# Minibinder variants against an Ottowia GAD-like domain-containing protein

The target was a GAD-like domain-containing protein from Ottowia.

Target sequence: MTPQSLDEDFGRFLALFGSPVHAQPMPEAAFDACAGLLPRQLFTYWREVGVCGFGDGLMWMTNPQEFESLLARWLQGTLLRQRRDLAVIARTAFGELLVWASGKGQVALISPLEGIVFHYASADRAPAQAPGAEADAQMRRFWGGLRPETFEQEDDAQRPLFARLAYRLGPLQAEEMYGFRLHPSLGGSRSIANMARVPLLAQHDLALERGAPRFVAL

Starting minibinder: MSSSSSSRRRELKRIIKFVMLRLPQLDDEDDEDVIEEFFKSLKKYFKKYSKDFSSFIPINFDDVPDYEDVFIVIYSILNKEGFFDPDDD

The two are predicted to dock like this:
Amino acid sequence: MTPQSLDEDFGRFLALFGSPVHAQPMPEAAFDACAGLLPRQLFTYWREVGVCGFGDGLMWMTNPQEFESLLARWLQGTLLRQRRDLAVIARTAFGELLVWASGKGQVALISPLEGIVFHYASADRAPAQAPGAEADAQMRRFWGGLRPETFEQEDDAQRPLFARLAYRLGPLQAEEMYGFRLHPSLGGSRSIANMARVPLLAQHDLALERGAPRFVAL
Amino acid sequence: MSSSSSSRRRELKRIIKFVMLRLPQLDDEDDEDVIEEFFKSLKKYFKKYSKDFSSFIPINFDDVPDYEDVFIVIYSILNKEGFFDPDDD
């Protein structure tokens, strides 16, 4: 085991979320496309763990190129759409996308199950800029600050869903998320009985077909 | 008056989740303008729900299981940066 070959913040993340699973090498095209836009610290992670999930799949390291068109669709009604420096660097078991902006850090969270885009107002108007001197430390703090309970979903009785879904339905594959069989906006319950392993990208398509996203600026 | 408390609790947890993602990135003093803008946005959002806040935000820890930990962290950062009103609004 070589967690000491990675920084202490990423080691903490691995201890909380689990070891890499379903790992594939990050394509060279992804490094080329993100050079000068994403912190070098992220490229170190990409070389060490690739494109992968962690543990039972609550969190996943993503190839940003696979999400470019989807991200543009989610951001269509915001000023963020005009930026060329946005990247989906991680996603969750519930399909949430964690969006990074060059020089600014994590600036948005997209929830396909809720149909919501959270974004920071300061990032909407900030000019694109190359990663600064603090970019690598910021990337380390981002991963080291992630906690499993933050990304937990609750059923209608306010009980955690993730571990029970992983047990009942099995852990996720790389192209999957946990989603609703009948969406709550259509009367479905927030319960394990109404949830399934579903294709990640198809669920995002379906969420965008249900209606325009709700934008929450903070 | 017959609004869903479960829906409001879920909305509060969404906001807390987004705040918790931001907090590790705000520990740089060079980002004072970003912290101030974030605080102004958060205060506007809490004012938007002010009718409901007496039942949620500092007193209603039972409706948000991790609320007190998140609340303490938010208060610590905002208090450190001087954004809190002494009147505990």
């Amino acid at each position: 085991m070589t967690p000491q070959s990675l920084d202490e913040d990423f080691g903490r993340f691995l201890a909380l979320f689990g070891s890499p699973v379903h790992a594939q090498p990050m394509p060279e095209a992804a490094f080329d496309a993100c050079a000068g836009l994403l912190p070098r610290q992220l490229f170190t992670y990409w070389r060490e763990v690739g494109v992968c999930g962690f543990g039972d799949g609550l969190m996943w390291m993503t190839n940003p190129q696979e999400f470019e068109s989807l991200l543009a669709r989610w951001l269509q009604g915001t000023l963020l759409r005009q930026r060329r420096d946005l990247a989906v660097i991680a996603r969750t078991a519930f399909g949430e996308l964690l969006v990074w902006a060059s020089g600014k850090g994590q600036v948005a969270l997209i929830s396909p199950l809720e149909g919501i885009v959270f974004h920071y107002a300061s990032a909407d108007r900030a000019p694109a800029q190359a990663p600064g001197a603090e970019a690598d430390a910021q990337m380390r703090r981002f991963w080291g600050g992630l906690r499993p309970e933050t990304f937990e979903q609750e059923d209608d009785a306010q009980r955690p869903l993730f571990a029970r879904l992983a047990y009942r339905l099995g852990p996720l594959q790389a192209e999957e998320m946990y989603g609703f069989r009948l969406h709550p906006s259509l009367g479905g319950s927030r319960s394990i009985a109404n949830m399934a392993r579903v294709p990640l990208l198809a669920q995002h398509d379906l969420a965008l077909e249900r209606g325009a996203p709700r934008f929450v600026a903070l | 008056m017959s609004s869903s408390s479960s829906s409001r609790r879920r909305e509060l947890k969404r906001i807390i989740k987004f705040v918790m993602l931001r907090l590790p990135q705000l520990d740089d003093e060079d980002d004072e303008d970003v912290i101030e803008e974030f605080f102004k946005s958060l205060k506007k959002y809490f004012k938007k729900y002010s009718k409901d806040f007496s039942s949620f935000i500092p007193i209603n820890f039972d409706d948000v299981p991790d609320y007190e930990d998140v609340f303490i962290v938010i208060y610590s950062i905002l208090n450190k940066e001087g954004f809190f009103d002494p009147d505990d609004d």

Nothing was tested in the laboratory; all structures and effects on binding are model predictions.

## Helix 1 and its neighbors

The first variant combined I to A at position 15, P to Y at 24 and D to E at 33, and was predicted to boost binding. The binder shifted, and A15 settled against target F118, whereas the isoleucine had only grazed target L218. Y24 packed against target G145 and R147, where proline had made little contact, while E33 stayed off the interface. Tyrosine offers a broad surface and suits a helix better than proline, but no mutation could be credited individually. This variant became the template.

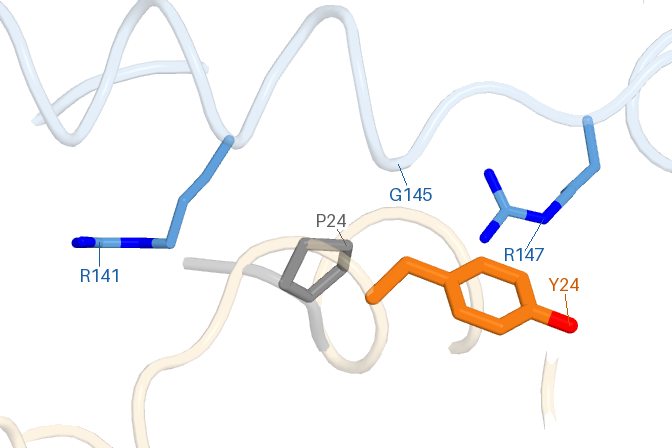
P to Y at position 24 near target R141, G145 and R147, with the old side chain gray, the new one orange and target residues blue. Each close-up shows one of several predicted models, with close polar atoms joined by dashes; the discussion ignores those that don't recur across predictions.

Mutating L to E at position 26, F to M at 38 and S to W at 41 was computed to be unfavorable. E26, like the leucine, only brushed the target. W41 gained packing against target V216 and L218 and a hydrogen bond to the A217 backbone, but M38 lost the phenylalanine's contact with target Y120. Binder Y45 also left V216 and L218, so the tryptophan may simply have displaced an existing contact.

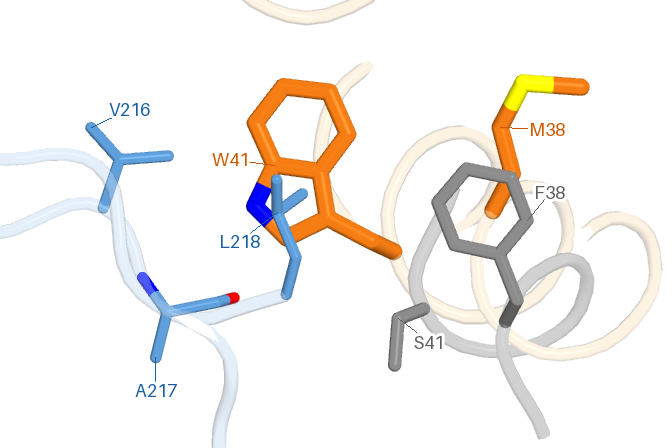
S to W at position 41 and F to M at 38, with the old binder overlaid on the new pose, near target V216, A217 and L218.

R to P at position 10 with D to I at 27 was predicted to diminish binding. R10 had packed against target R190 despite their like charges, whereas P10 hardly reached the target. I27 lost the aspartate's contact with target R141. Proline may have disturbed helix 1, and isoleucine removed a charge suited to an arginine neighbor.

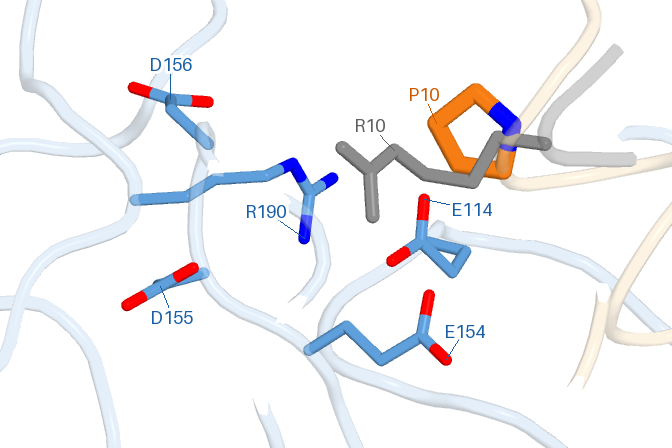
R to P at position 10, with target E114, E154, D156 and R190.

A variant carrying R to L at both positions 10 and 22 was predicted to be harmful. L10 packed against target E114 instead of R190, and L22 kept the arginine's contact with target Y120. Binder F18, however, lost its backbone hydrogen bond to Y120, and binder Q25 left target F142. Removing the like-charge pairing at position 10 had brought no net benefit in either combination.

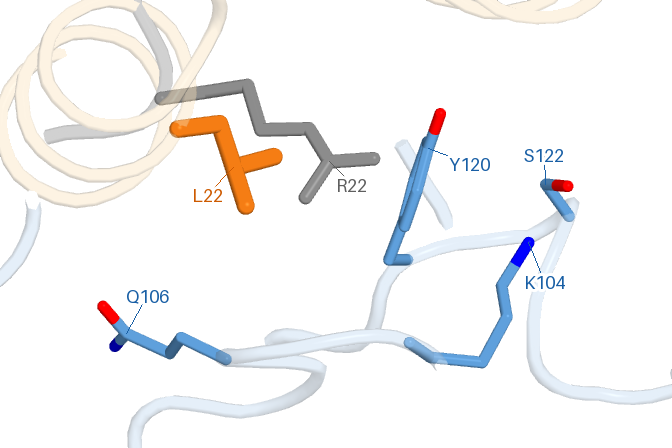
R to L at position 22, with target K104, Q106, Y120 and S122.

## The end of helix 1 and the loops

Q to W at position 25, D to Y at 27 and D to E at 87 were together computed to be unfavorable. Q25 had hydrogen-bonded to target Q106, made a backbone hydrogen bond with R141 and packed against F142; W25 only packed against target Q138. Y27 lost contact with R141, and position 87 stayed away from the target. The two aromatic rings apparently fitted this polar patch poorly.

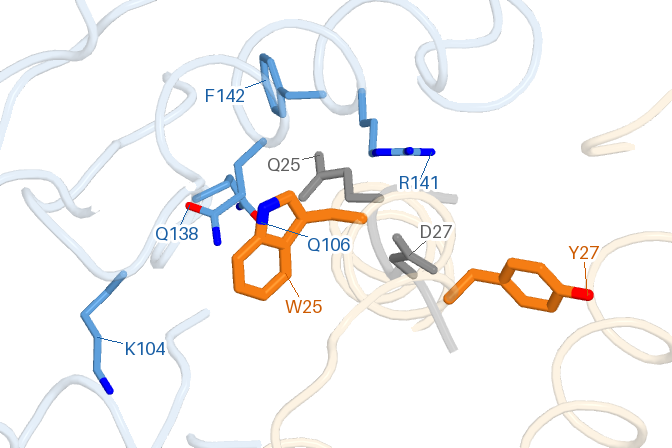
Q to W at position 25 and D to Y at 27, with target Q106, Q138, R141 and F142.

F to L at position 84 was predicted to be harmless, leaving binding about the same. Neither residue made lasting contact with the target from this loop, and the template was retained.

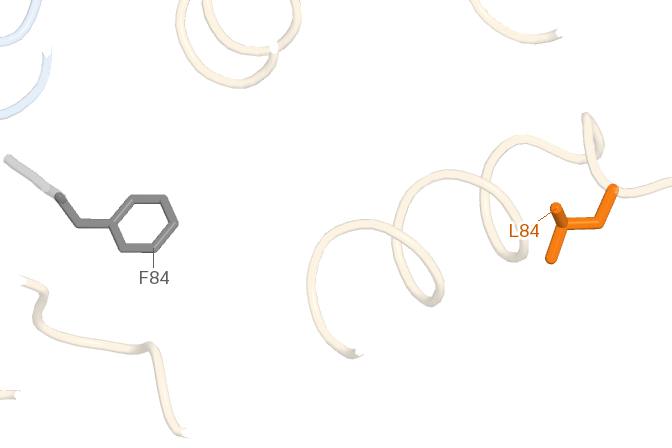
F to L at position 84, with the old binder overlaid on the new pose and no target residue near enough to show.

## The aromatic patch and helix 2

The combination of F to R at position 18, Y to M at 45 and D to H at 88 was predicted to diminish binding severely. The binder could no longer be placed reliably, so the new contacts were unknown. F18 had packed against target A108, L109, F118, H119, Y120 and L218, Y45 had lain against V216 and L218, and D88 had been near the like-charged target E149. Putting a charge into the largely hydrophobic site of F18 was the likeliest cause, although it was not tested alone.

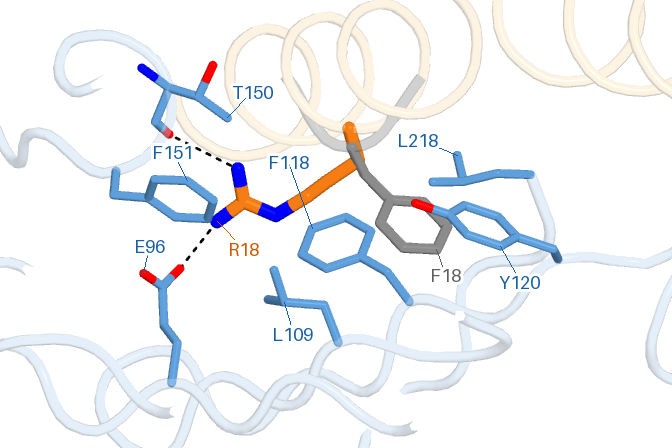
F to R at position 18, with target L109, F118, Y120 and L218.

On its own, F to W at position 38 was predicted to be helpful. W38 kept the packing against target Y120, and binder S41 gained a hydrogen bond to the target L218 backbone. Together with the contact lost by methionine, this suggested a preference for a large aromatic ring here. The mutation entered the template.

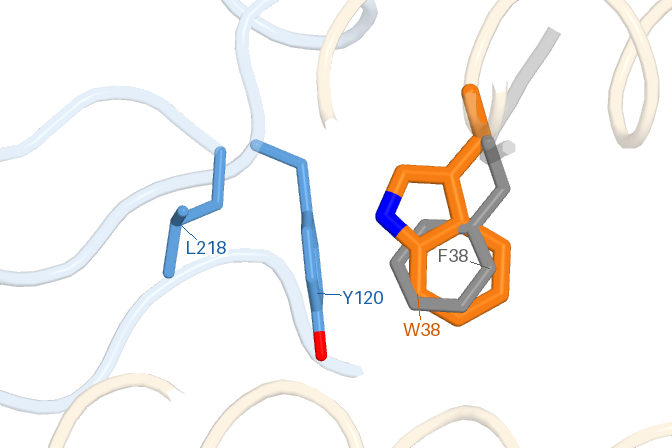
F to W at position 38, with target Y120 and L218.

L to Q at position 21, Y to N at 45 and G to S at 82 were jointly computed to be favorable. L21 had packed against target T150 and F151; Q21 kept F151 and added a hydrogen bond to target Q106, consistent with a partly polar site. The smaller N45 retained target L218 but not V216, while binder Y49 packed against both and gave up its hydrogen bond to target R214. Position 82 made no contact. All three mutations were carried forward.

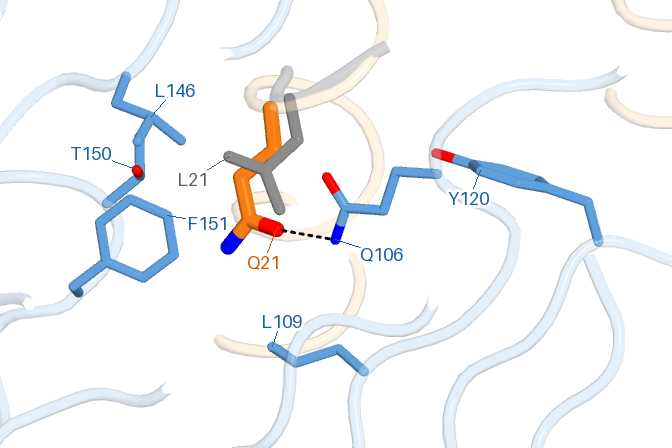
L to Q at position 21, with target Q106, T150 and F151.

## The edges of the interface

Pairing M to I at position 20 with I to L at 74 was predicted to boost binding. I20 touched target T150 less than methionine had, and position 74, in helix 3, remained off the interface, so direct contacts did not explain the gain. Elsewhere, binder R22 gained a hydrogen bond to the target Q106 backbone, and binder D31 gained one to target Q138 and a salt bridge to R141. A small repositioning may have been responsible. This variant became the template.

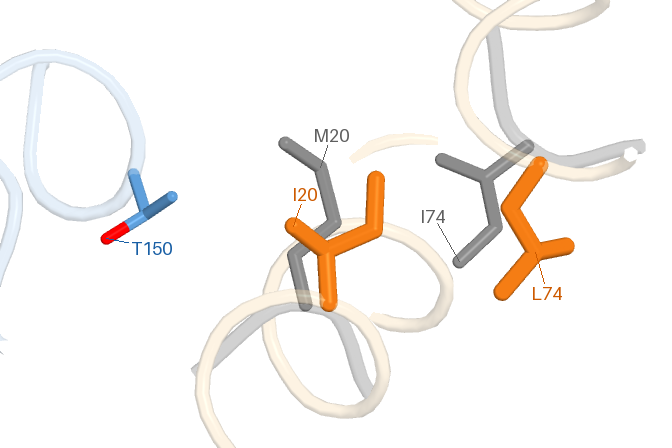
M to I at position 20 and I to L at 74, with target T150.

The single mutation L to A at position 26 was predicted to be very harmful. Both residues merely grazed target R141, yet binder R22 lost its hydrogen bonds to the backbone of target K104 and Q106, and binder K17 traded the target E149 backbone for that of E152. The leucine may support the loop after helix 1 and so position its neighbors.

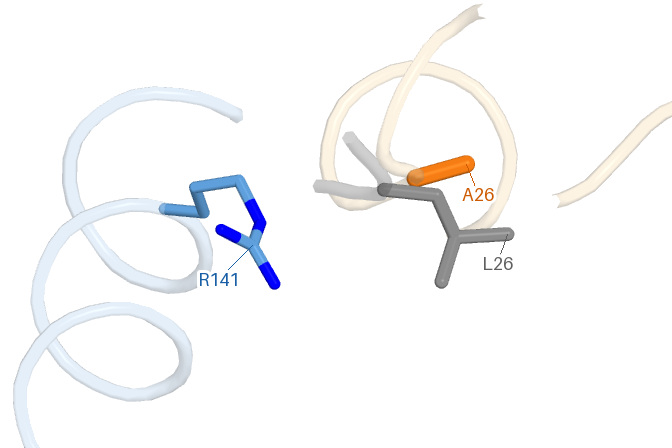
L to A at position 26, with target R141.

S to A at position 41, K to V at 51 and D to K at 87 were computed to be strongly unfavorable as a set. Position 41 switched from target S122 to L218, while the other two made no contact before or after. Binder E11 lost packing against target R214, and binder R22 lost its bond to the K104 backbone. These changes did not clearly account for so large an effect.

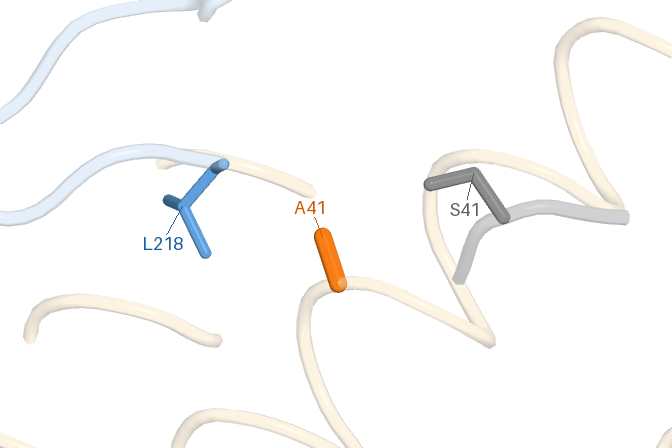
S to A at position 41, with the old binder overlaid on the new pose, beside target L218.

## The N-terminus and the contacts around helix 1

M to E at position 1 was predicted to be neutral. Methionine had made no lasting contact, and glutamate only brushed target S185. The template was unchanged.

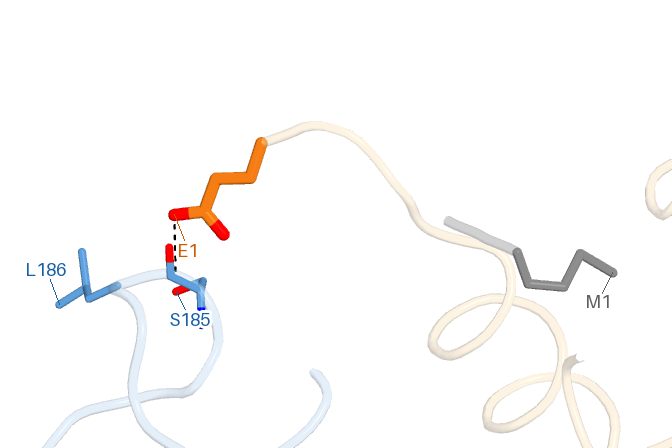
M to E at position 1, with the old binder overlaid on the new pose, near target S185 and L186.

When M to E at position 1 was joined by Q to A at 25 and F to I at 39, the variant was predicted to diminish binding. A25 kept the backbone hydrogen bond with target R141 but lost the packing against F142, and binder R22 lost its bond to the target Q106 backbone. Positions 1 and 39 did not contact the target. Since E1 alone was neutral, the cost probably came from the shortened side chain at 25 or from altered packing within the binder at 39.

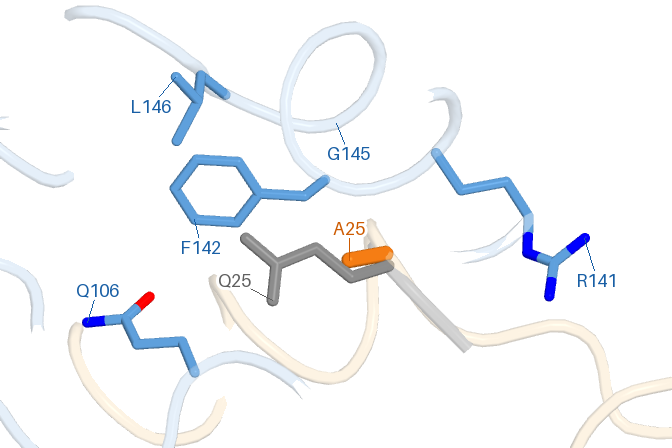
Q to A at position 25, with target Q106, R141 and F142.

R to Y at position 22, D to Y at 31 and P to S at 86 were together predicted to be very harmful. Y22 still packed against target Y120 but lacked the arginine's hydrogen bonds to the K104 and Q106 backbone. Y31 lost both of the aspartate's links, to target Q138 and R141, and binder D30 also lost its salt bridge to R141. S86 gave up only a marginal contact with target Q158. The loss of so many polar links plausibly explained the result.

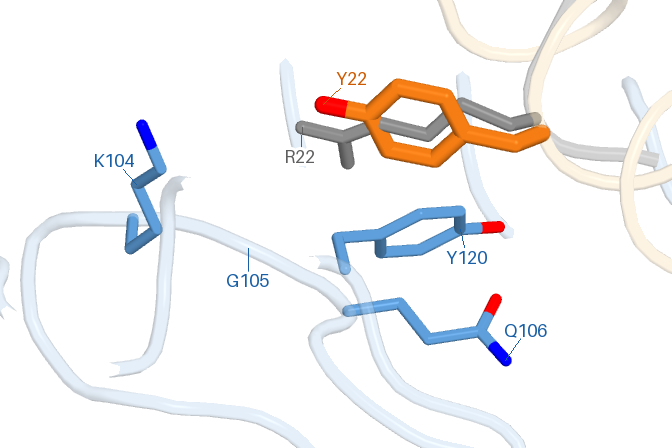
R to Y at position 22, with target K104, G105, Q106 and Y120.

A variant with E to Y at position 11, Q to L at 25 and L to Y at 26 was computed to be highly unfavorable. Y11 still packed against target F118 and R214, but lost I116 and the salt bridge to R214. L25 extended its packing beyond target F142 to W100, G105 and Q138, while Y26 remained marginal. Binder R10 lost its salt bridge to target D156. The added hydrophobic contact apparently did not offset the lost charge pairs or the replacement of L26.

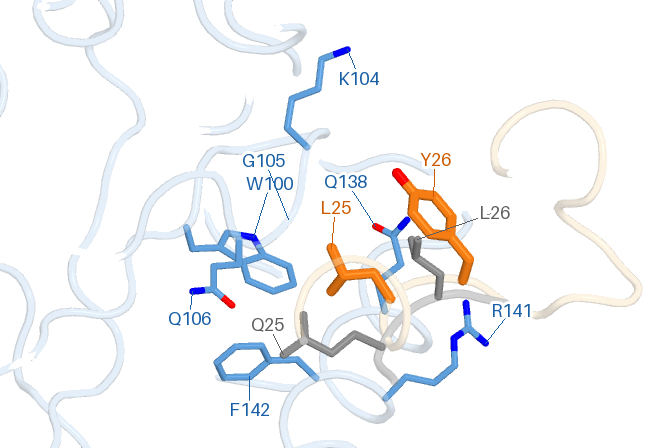
Q to L at position 25 and L to Y at 26, with target W100, G105, Q138, R141 and F142.

## The resulting design

The best design was the template completed by M to I at position 20 and I to L at 74. It also carried A15, Q21, Y24, E33, W38, N45 and S82. It was predicted to bind far better than the starting design, with a confidently modelled interface.

Final sequence: MSSSSSSRRRELKRAIKFVIQRLYQLDDEDDEEVIEEWFKSLKKNFKKYSKDFSSFIPINFDDVPDYEDVFIVLYSILNKESFFDPDDD

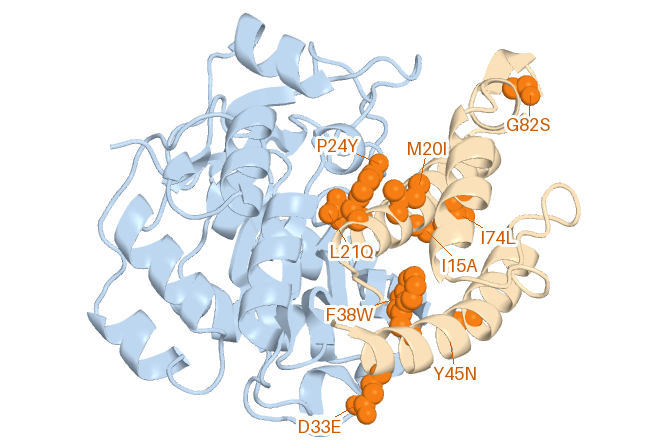
The whole final complex, with the target pale blue, the binder pale orange and side chains that differ from the start as orange spheres.

## What the predictions favored

The predictions favored a hydrophobic center: binder F18 in the site lined by target L109, F118 and Y120, a small A15 against F118, and the large ring of W38 against Y120. Binder L42, N45, F46 and Y49 covered target L218.

Around this center, they favored polar and charged side chains. Binder R10, E11, K13 and R14 paired with target D156, R214, E154 and E96, respectively, and binder D30 and D31 with target R141. Binder Q21 and R22 hydrogen-bonded to the target backbone, while Y24 and Q25 packed along the target's 141–147 stretch.

The clearest change to avoid was shortening L26, despite its minimal target contact. Variants with arginine at 18, or with any tested replacement of R10, E11, R22, Q25, D27, D31 or S41, were also predicted to bind less well, although these mutations occurred only in combinations.